Scientist: The target is a DUF7660 domain-containing protein from Flavobacterium, possibly just one domain of it: MDDDSNELHDALQNIKSRSDFEAFMNALVKDYTENKETWDNDTLKSFLEALHGFNYNSENDRPSWKAFGEMLYAARLYE

The starting binder is a nanobody: EVQLVESGGGVVQPGGSLRLSCVASRITKNLKLMAWYRQTPGNQRDWLATITLSGRTNYADSVKGRFTVSRDNAKNTVYLQMNSLRPEDTALYYCRDFVTDYWGQGTLVTVSS

Predicted complex (target, then binder):
Amino acid sequence: MDDDSNELHDALQNIKSRSDFEAFMNALVKDYTENKETWDNDTLKSFLEALHGFNYNSENDRPSWKAFGEMLYAARLYE
Amino acid sequence: EVQLVESGGGVVQPGGSLRLSCVASRITKNLKLMAWYRQTPGNQRDWLATITLSGRTNYADSVKGRFTVSRDNAKNTVYLQMNSLRPEDTALYYCRDFVTDYWGQGTLVTVSS
């Protein structure tokens, strides 16, 4: 099943500022609402575990609105 | 530290096809989320496609229907099949391990008569 993540990817790719991050967060909530079946981590516990795992394995030590978006995007799918 | 090496780029006529490969080595962590990007001079890298460990894919609108990403986990390799190539697809193509943020060196694709 393809998800319609083009909107989500576009929002992620365009993050430069806090307001861009807010647009990404809106797209992320919409994606969960409309495409939940595409999320491997669709419970609070699994999503929090994925955020932790992504962060533990990341080698990016530079916080930014884009990096926060990428972490949230990946947490949907991180195993 | 993971090492990614892209290959398969070259010169092709419009309407042609190419298959790019991204081989991962020095793997110390799972390659759970891999992506393809491309870059033209003077521009940032544009996302093209993402593939998960289990093979779930998604694509940028500009390439949907023409490009297909796949992976062979036994070979630690991700592929990008590019069909119906156009001159605007001319770019340096990169693969990325999204989690570790390691990138390959890129492989050049030129679409011209």

Numbering runs sequentially along each chain, without an antibody scheme. Where do they meet?

Colleague: The binder's CDR1 and CDR3 cover target Phe54, Asn57, Glu59 and the stretch from Glu70 to Glu79. CDR2 reaches target Thr38, Asp40 and Leu77 and, with the framework, the N-terminal region. All structures and effects on binding here are computed predictions, not laboratory measurements.

Scientist: Take the binder edits L33F, R56L, Y59F and V99Y. Leu33 touches target Ala74, Arg56 bonds to Thr38 and Asp40, Tyr59's backbone bonds to Asn6, and Val99 meets Phe54, Asn57 and Tyr78. What happens?

Colleague: The predicted effect is strongly negative, with no reliable placement of the binder. Losing a salt bridge or adding bulky rings could be responsible. The start remains the running best.

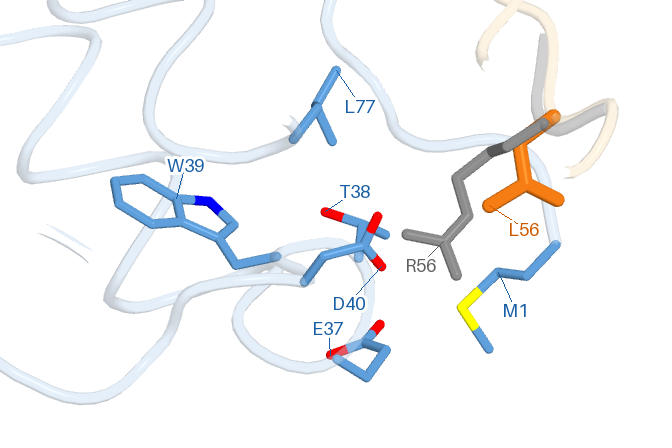
R56L, overlaid on the starting pose near target Thr38 and Asp40, with old side chains gray, new ones orange and target residues blue. Only one of the repeated predictions is pictured each time, with dashes for its possible hydrogen bonds; the discussion ignores those that don't recur across predictions.

Scientist: What about T52A, N58D and V99A? Thr52 rests on target Leu77, Asn58 grazes Ser5 and Tyr73, and Val99 sits as before.

Colleague: This candidate has a large positive predicted effect and becomes the running best. Asp58 hydrogen-bonds to target Asn6 and Tyr73 and forms a salt bridge with Arg76. Ala52 only brushes Asp40 and Leu77, Ala99 keeps Phe54 and Tyr78, and binder Leu33 gains Leu77 and Tyr78. The new charge pair plausibly helps, and smaller side chains may allow closer seating, but the credit is shared.

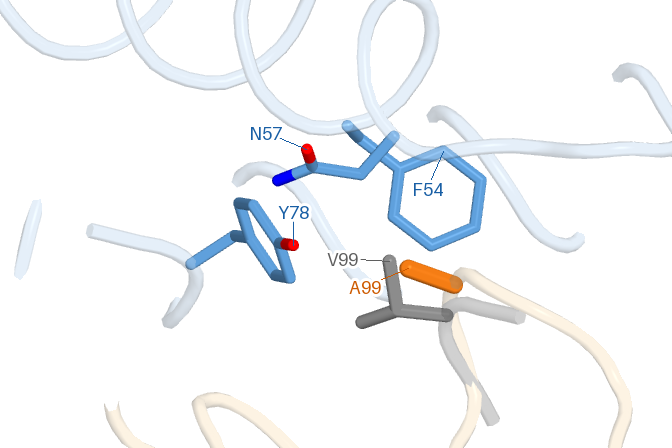
V99A beside target Phe54, Asn57 and Tyr78.

Scientist: From there, D58L, Y59L and A99M? These touch that polar network, the backbone bond to target Asn6, and the Phe54 and Tyr78 contact.

Colleague: The predicted effect is negative, so they are dropped. Met99 adds contacts with target Asn57 and Glu59, but Leu58 merely leans on Thr38, and Leu59 has no stable partner. The lost polar bonds probably outweigh the gains.

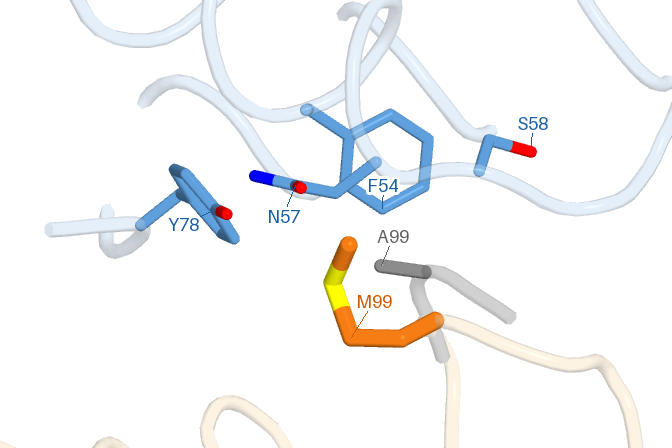
A99M among target Phe54, Asn57, Ser58 and Tyr78.

Scientist: And K32V, S54G, R56V and F98I? Lys32 lies against target Tyr78 and Glu79, Ser54 and Arg56 both bond to Asp40, and Phe98 contacts Phe54, Glu70 and Tyr73.

Colleague: Strongly negative in the prediction, which finds no dependable arrangement. Both side-chain bonds to Asp40 become impossible and an aromatic ring goes, and either loss might matter.

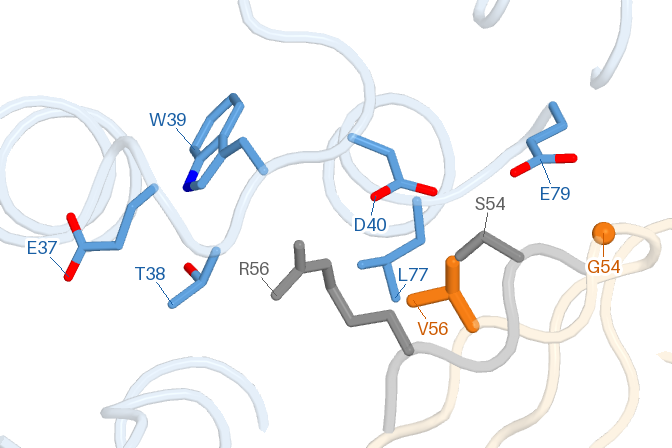
R56V and S54G near target Thr38, Asp40 and Leu77.

Scientist: How do A52Y and R96Y fare? Ala52 skims target Asp40 and Leu77, while Arg96 pairs with Glu70.

Colleague: The predicted effect is sharply negative, and the complex is unresolved. Tyrosine may be too large at 52, and at 96 it cannot supply the charge for a salt bridge.

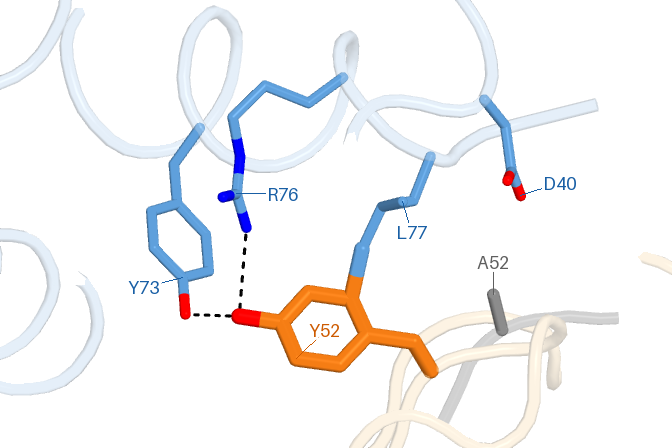
A52Y near target Asp40, Arg76 and Leu77.

Scientist: Consider L33Y, T50V, D58P and F98H. Leu33 nestles against target Ala74, Leu77 and Tyr78. Thr50, Asp58 and Phe98 all contact Tyr73, the first two through hydrogen bonds.

Colleague: A large negative effect is predicted, without a trustworthy pose. Valine resembles threonine but lacks its hydroxyl, and proline has no carboxylate, so Tyr73 presumably loses both hydrogen-bond partners.

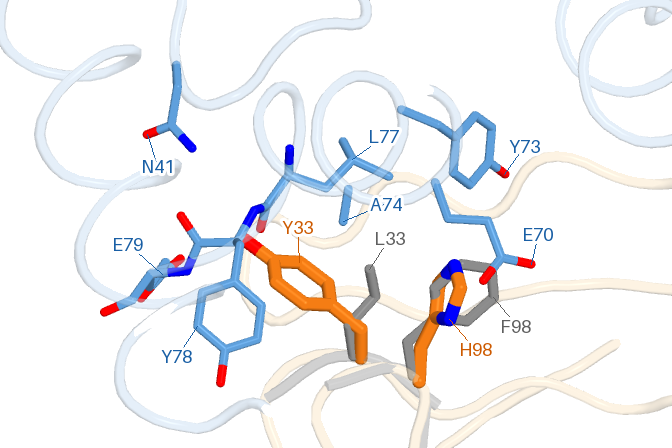
L33Y and F98H, overlaid on the earlier pose near target Tyr73, Ala74 and Tyr78.

Scientist: What of N30D, K32P, S54D and D58Y? Asn30 has no regular partner, Lys32 meets target Tyr78 and Glu79, Ser54 bonds to Asp40, and Asp58 pairs with Arg76.

Colleague: The predicted effect is heavily negative, leaving the binder's position uncertain. Proline could distort CDR1, Asp54 could repel target Asp40, and Tyr58 gives up the charge facing Arg76.

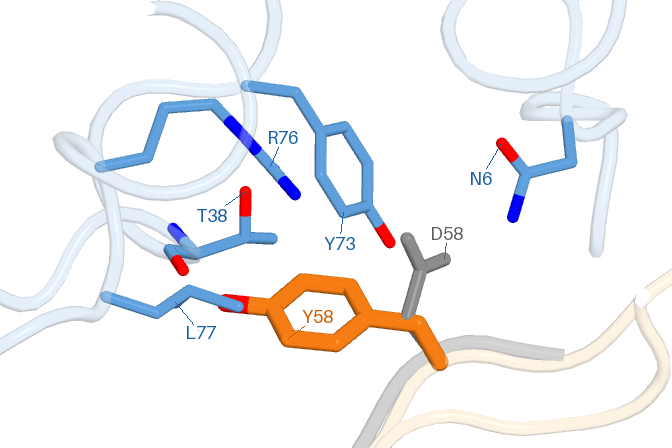
D58Y, overlaid on the earlier pose near target Asn6, Tyr73 and Arg76.

Scientist: Suppose the edits are S54Y, Y59N and F98R, where the binder contacts target Asp40, Asn6, and the rings of Phe54 and Tyr73, respectively.

Colleague: No convincing complex emerges, and the predicted effect is strongly negative. Tyrosine may not fit where serine does, and arginine brings charge to a largely aromatic patch.

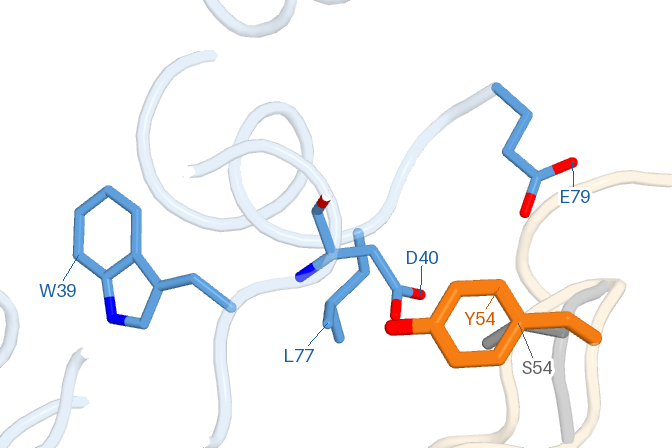
S54Y, overlaid on the earlier pose near target Asp40, Leu77 and Glu79.

Scientist: And T50E with S54D? The old hydroxyls bond to target Tyr73 and Asp40, respectively.

Colleague: That pair's predicted effect is very negative, with no settled pose. Glutamate may be too long and charged for position 50, and aspartate would face another acid.

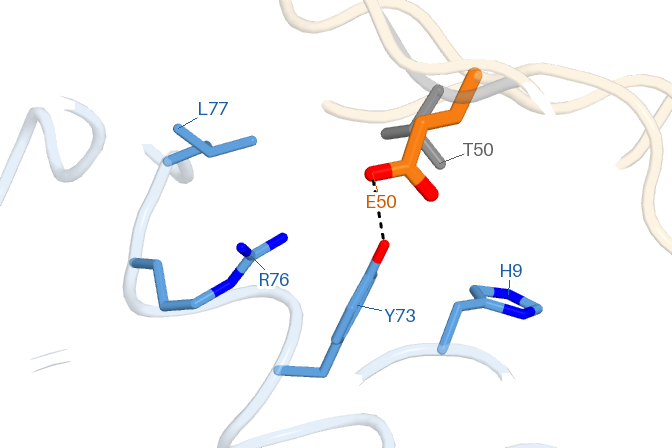
T50E near target His9, Tyr73 and Arg76.

Scientist: What if S54D comes with K32Y? Ser54 still bonds to target Asp40, and Lys32 touches Tyr78 and Glu79.

Colleague: The predicted effect is strongly negative, though this candidate has a pose to inspect. Tyr32 keeps both contacts, while Asp54 lands close to target Asp40 and Glu79. Repulsion is the likely problem, and removing lysine's positive charge may add to it.

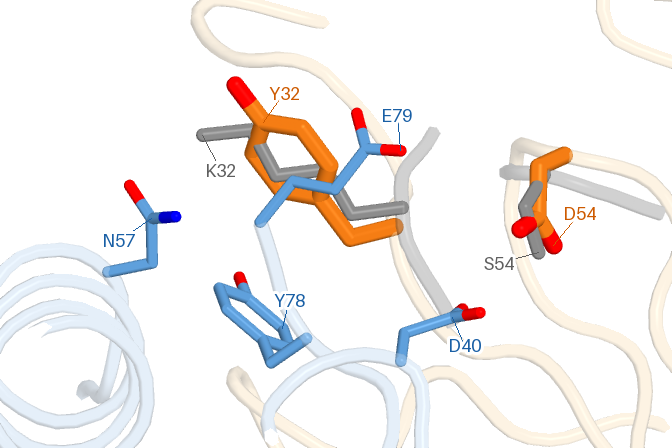
K32Y and S54D near target Asp40, Tyr78 and Glu79.

Scientist: How about T50Q, F98M and Y102D? Thr50 bonds to target Tyr73, Phe98 adjoins Phe54, Glu70 and Tyr73, and Tyr102 lies along Glu59 and bonds to it.

Colleague: The prediction shows a large negative effect and no clear binding mode. Asp102 could repel Glu59, and flexible methionine may be a poor substitute for a flat ring.

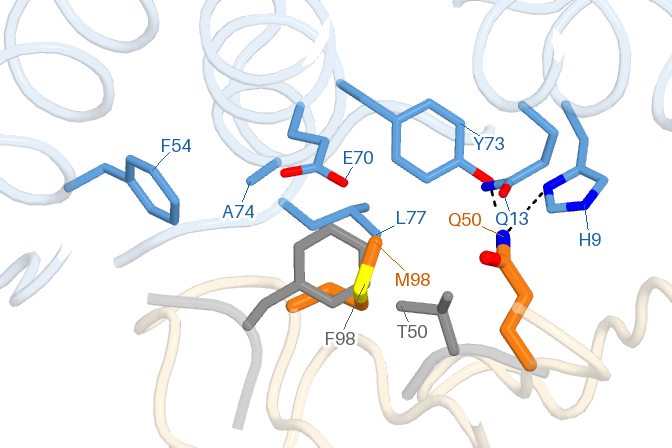
F98M and T50Q near target Phe54, Glu70 and Tyr73.

Scientist: Take L33D, S54Y, D58Q and Y102M. The old residues meet the target's Ala74, Leu77 and Tyr78 patch, then Asp40, Arg76 and Glu59, respectively.

Colleague: Their predicted effect is deeply negative, and the binder cannot be placed with confidence. Burying aspartate against a hydrophobic surface is generally costly, and neutral glutamine cannot form a salt bridge with Arg76.

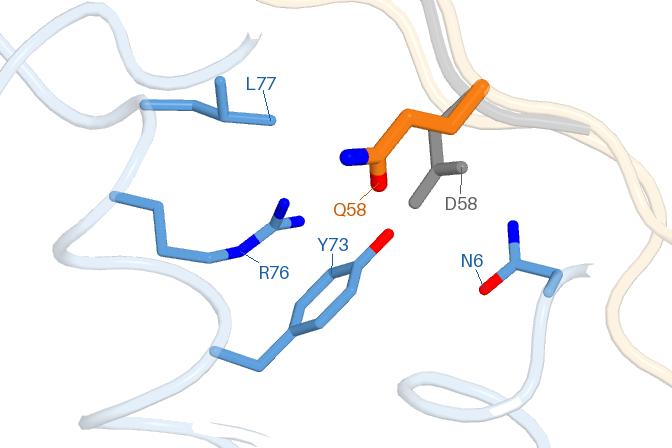
D58Q, overlaid on the earlier pose near target Asn6, Tyr73 and Arg76.

Scientist: What do K29V, Y59R and F98K do? Lys29 hydrogen-bonds to target Asn57, Tyr59's backbone holds Asn6, and Phe98 sits by Phe54 and Tyr73.

Colleague: The effect is predicted to be strongly negative, again with an undetermined pose. Lysine may suit the aromatic patch poorly, though the other edits could contribute.

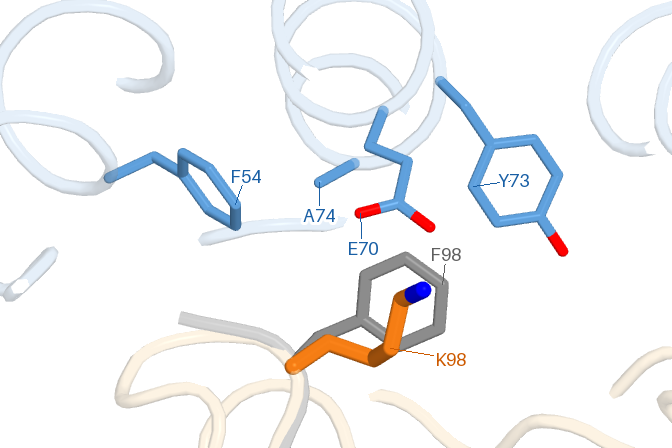
F98K, overlaid on the earlier pose near target Phe54, Glu70 and Tyr73.

Scientist: And R56T with T100P? Arg56 bonds to the backbone of target Glu37 and Thr38, touches Leu77 and pairs with Asp40. Thr100 lightly brushes Asn57 and Glu59.

Colleague: The predicted effect is positive, making this the running best. Thr56 hydrogen-bonds to target Asp40 and keeps Leu77, so that salt bridge is dispensable here. Pro100 rests against Glu59, and binder Ala99 gains Asn57. Threonine may provide the useful contacts with less flexibility, while proline may stiffen CDR3.

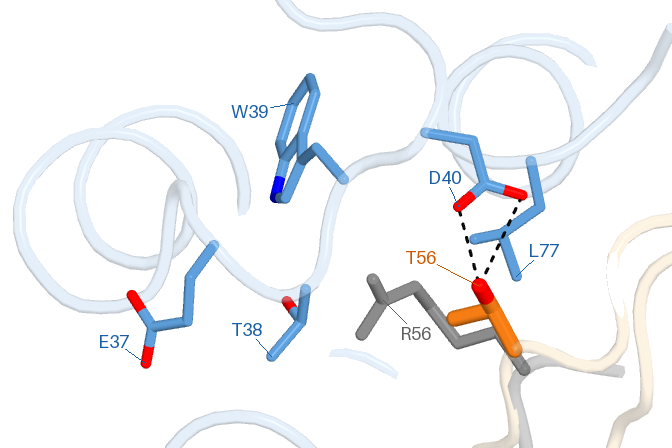
R56T near target Thr38, Asp40 and Leu77.

Scientist: On that design, what about T28D, K29Y, L53R and F98Y? Thr28 and Lys29 have no lasting contacts here, Leu53 grazes target Glu79, and Phe98 touches Phe54 and Tyr73.

Colleague: These have a positive predicted effect and are carried into the running best. Arg53 lies against target Glu79, plausibly helped by their opposite charges, though no salt bridge appears. Tyr98 keeps Phe54 but loses Tyr73. Asp28 and Tyr29 have no steady partners, so contacts don't explain any part they play.

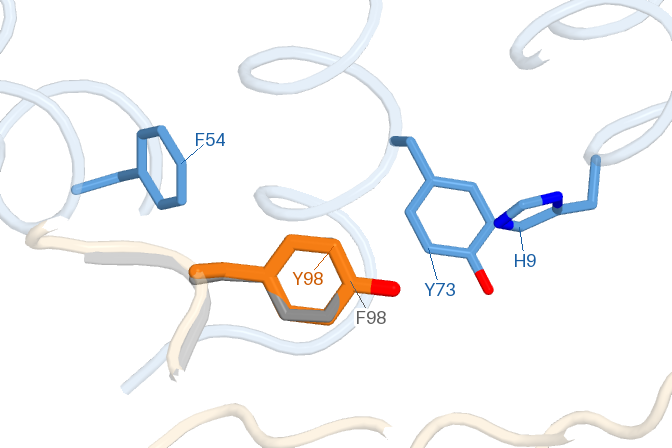
F98Y near target His9, Phe54 and Tyr73.

Scientist: Then T56N, Y98R and P100N? Thr56 holds target Asp40 and Leu77, Tyr98 meets Phe54, and Pro100 meets Glu59.

Colleague: The predicted effect is strongly negative, with no credible pose, so the running best stands. Losing the aromatic ring, proline's rigidity or threonine's methyl group could each contribute.

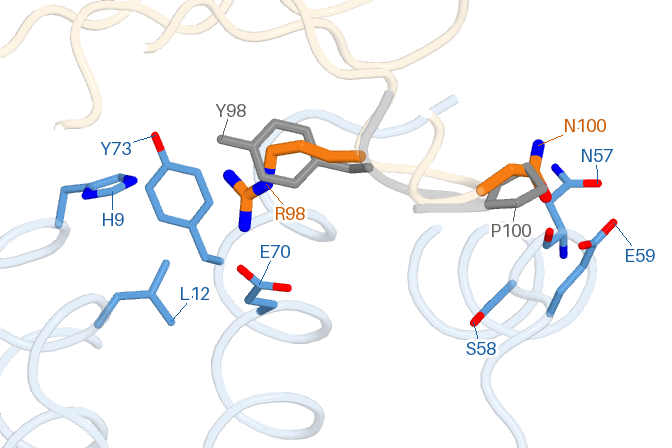
Y98R and P100N, overlaid on the earlier pose near target Glu59, Glu70 and Tyr73.

Scientist: Which design is best overall?

Colleague: The one combining T28D, K29Y, T52A, L53R, R56T, N58D, F98Y, V99A and T100P: EVQLVESGGGVVQPGGSLRLSCVASRIDYNLKLMAWYRQTPGNQRDWLATIARSGTTDYADSVKGRFTVSRDNAKNTVYLQMNSLRPEDTALYYCRDYAPDYWGQGTLVTVSS

It is predicted to bind far better than the start, with a confidently modelled interface.

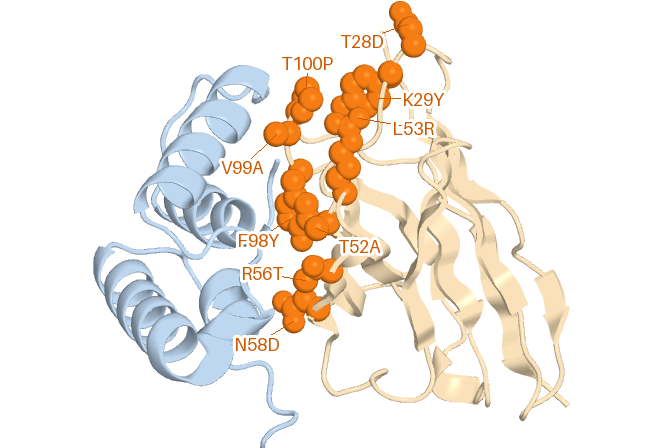
The whole final complex, with the target pale blue, the binder pale orange and side chains that differ from the start as orange spheres.

Scientist: So what does this target want from a binder?

Colleague: The predictions favor aspartate at binder position 58, facing target Asn6, Tyr73 and Arg76, with Thr50 also bonding to Tyr73. They favor small hydroxyl side chains at 54 and 56 for target Asp40, arginine at 53 and 96 for Glu79 and Glu70, and Pro100 and Tyr102 for Glu59. The target's hydrophobic surface around Phe54, Leu77 and Tyr78 suits leucine at 33, alanine at 52 and 99, and phenylalanine or tyrosine at 98. Framework Trp47, Asp61 and Lys64 meet the target's N-terminal region.

They disfavor acid at 54, bulky rings at 33, 52 and 54, positive charge at 98, and losing the carboxylate at 58. Since edits always come in groups, these preferences are inferences, and none is established by an edit alone.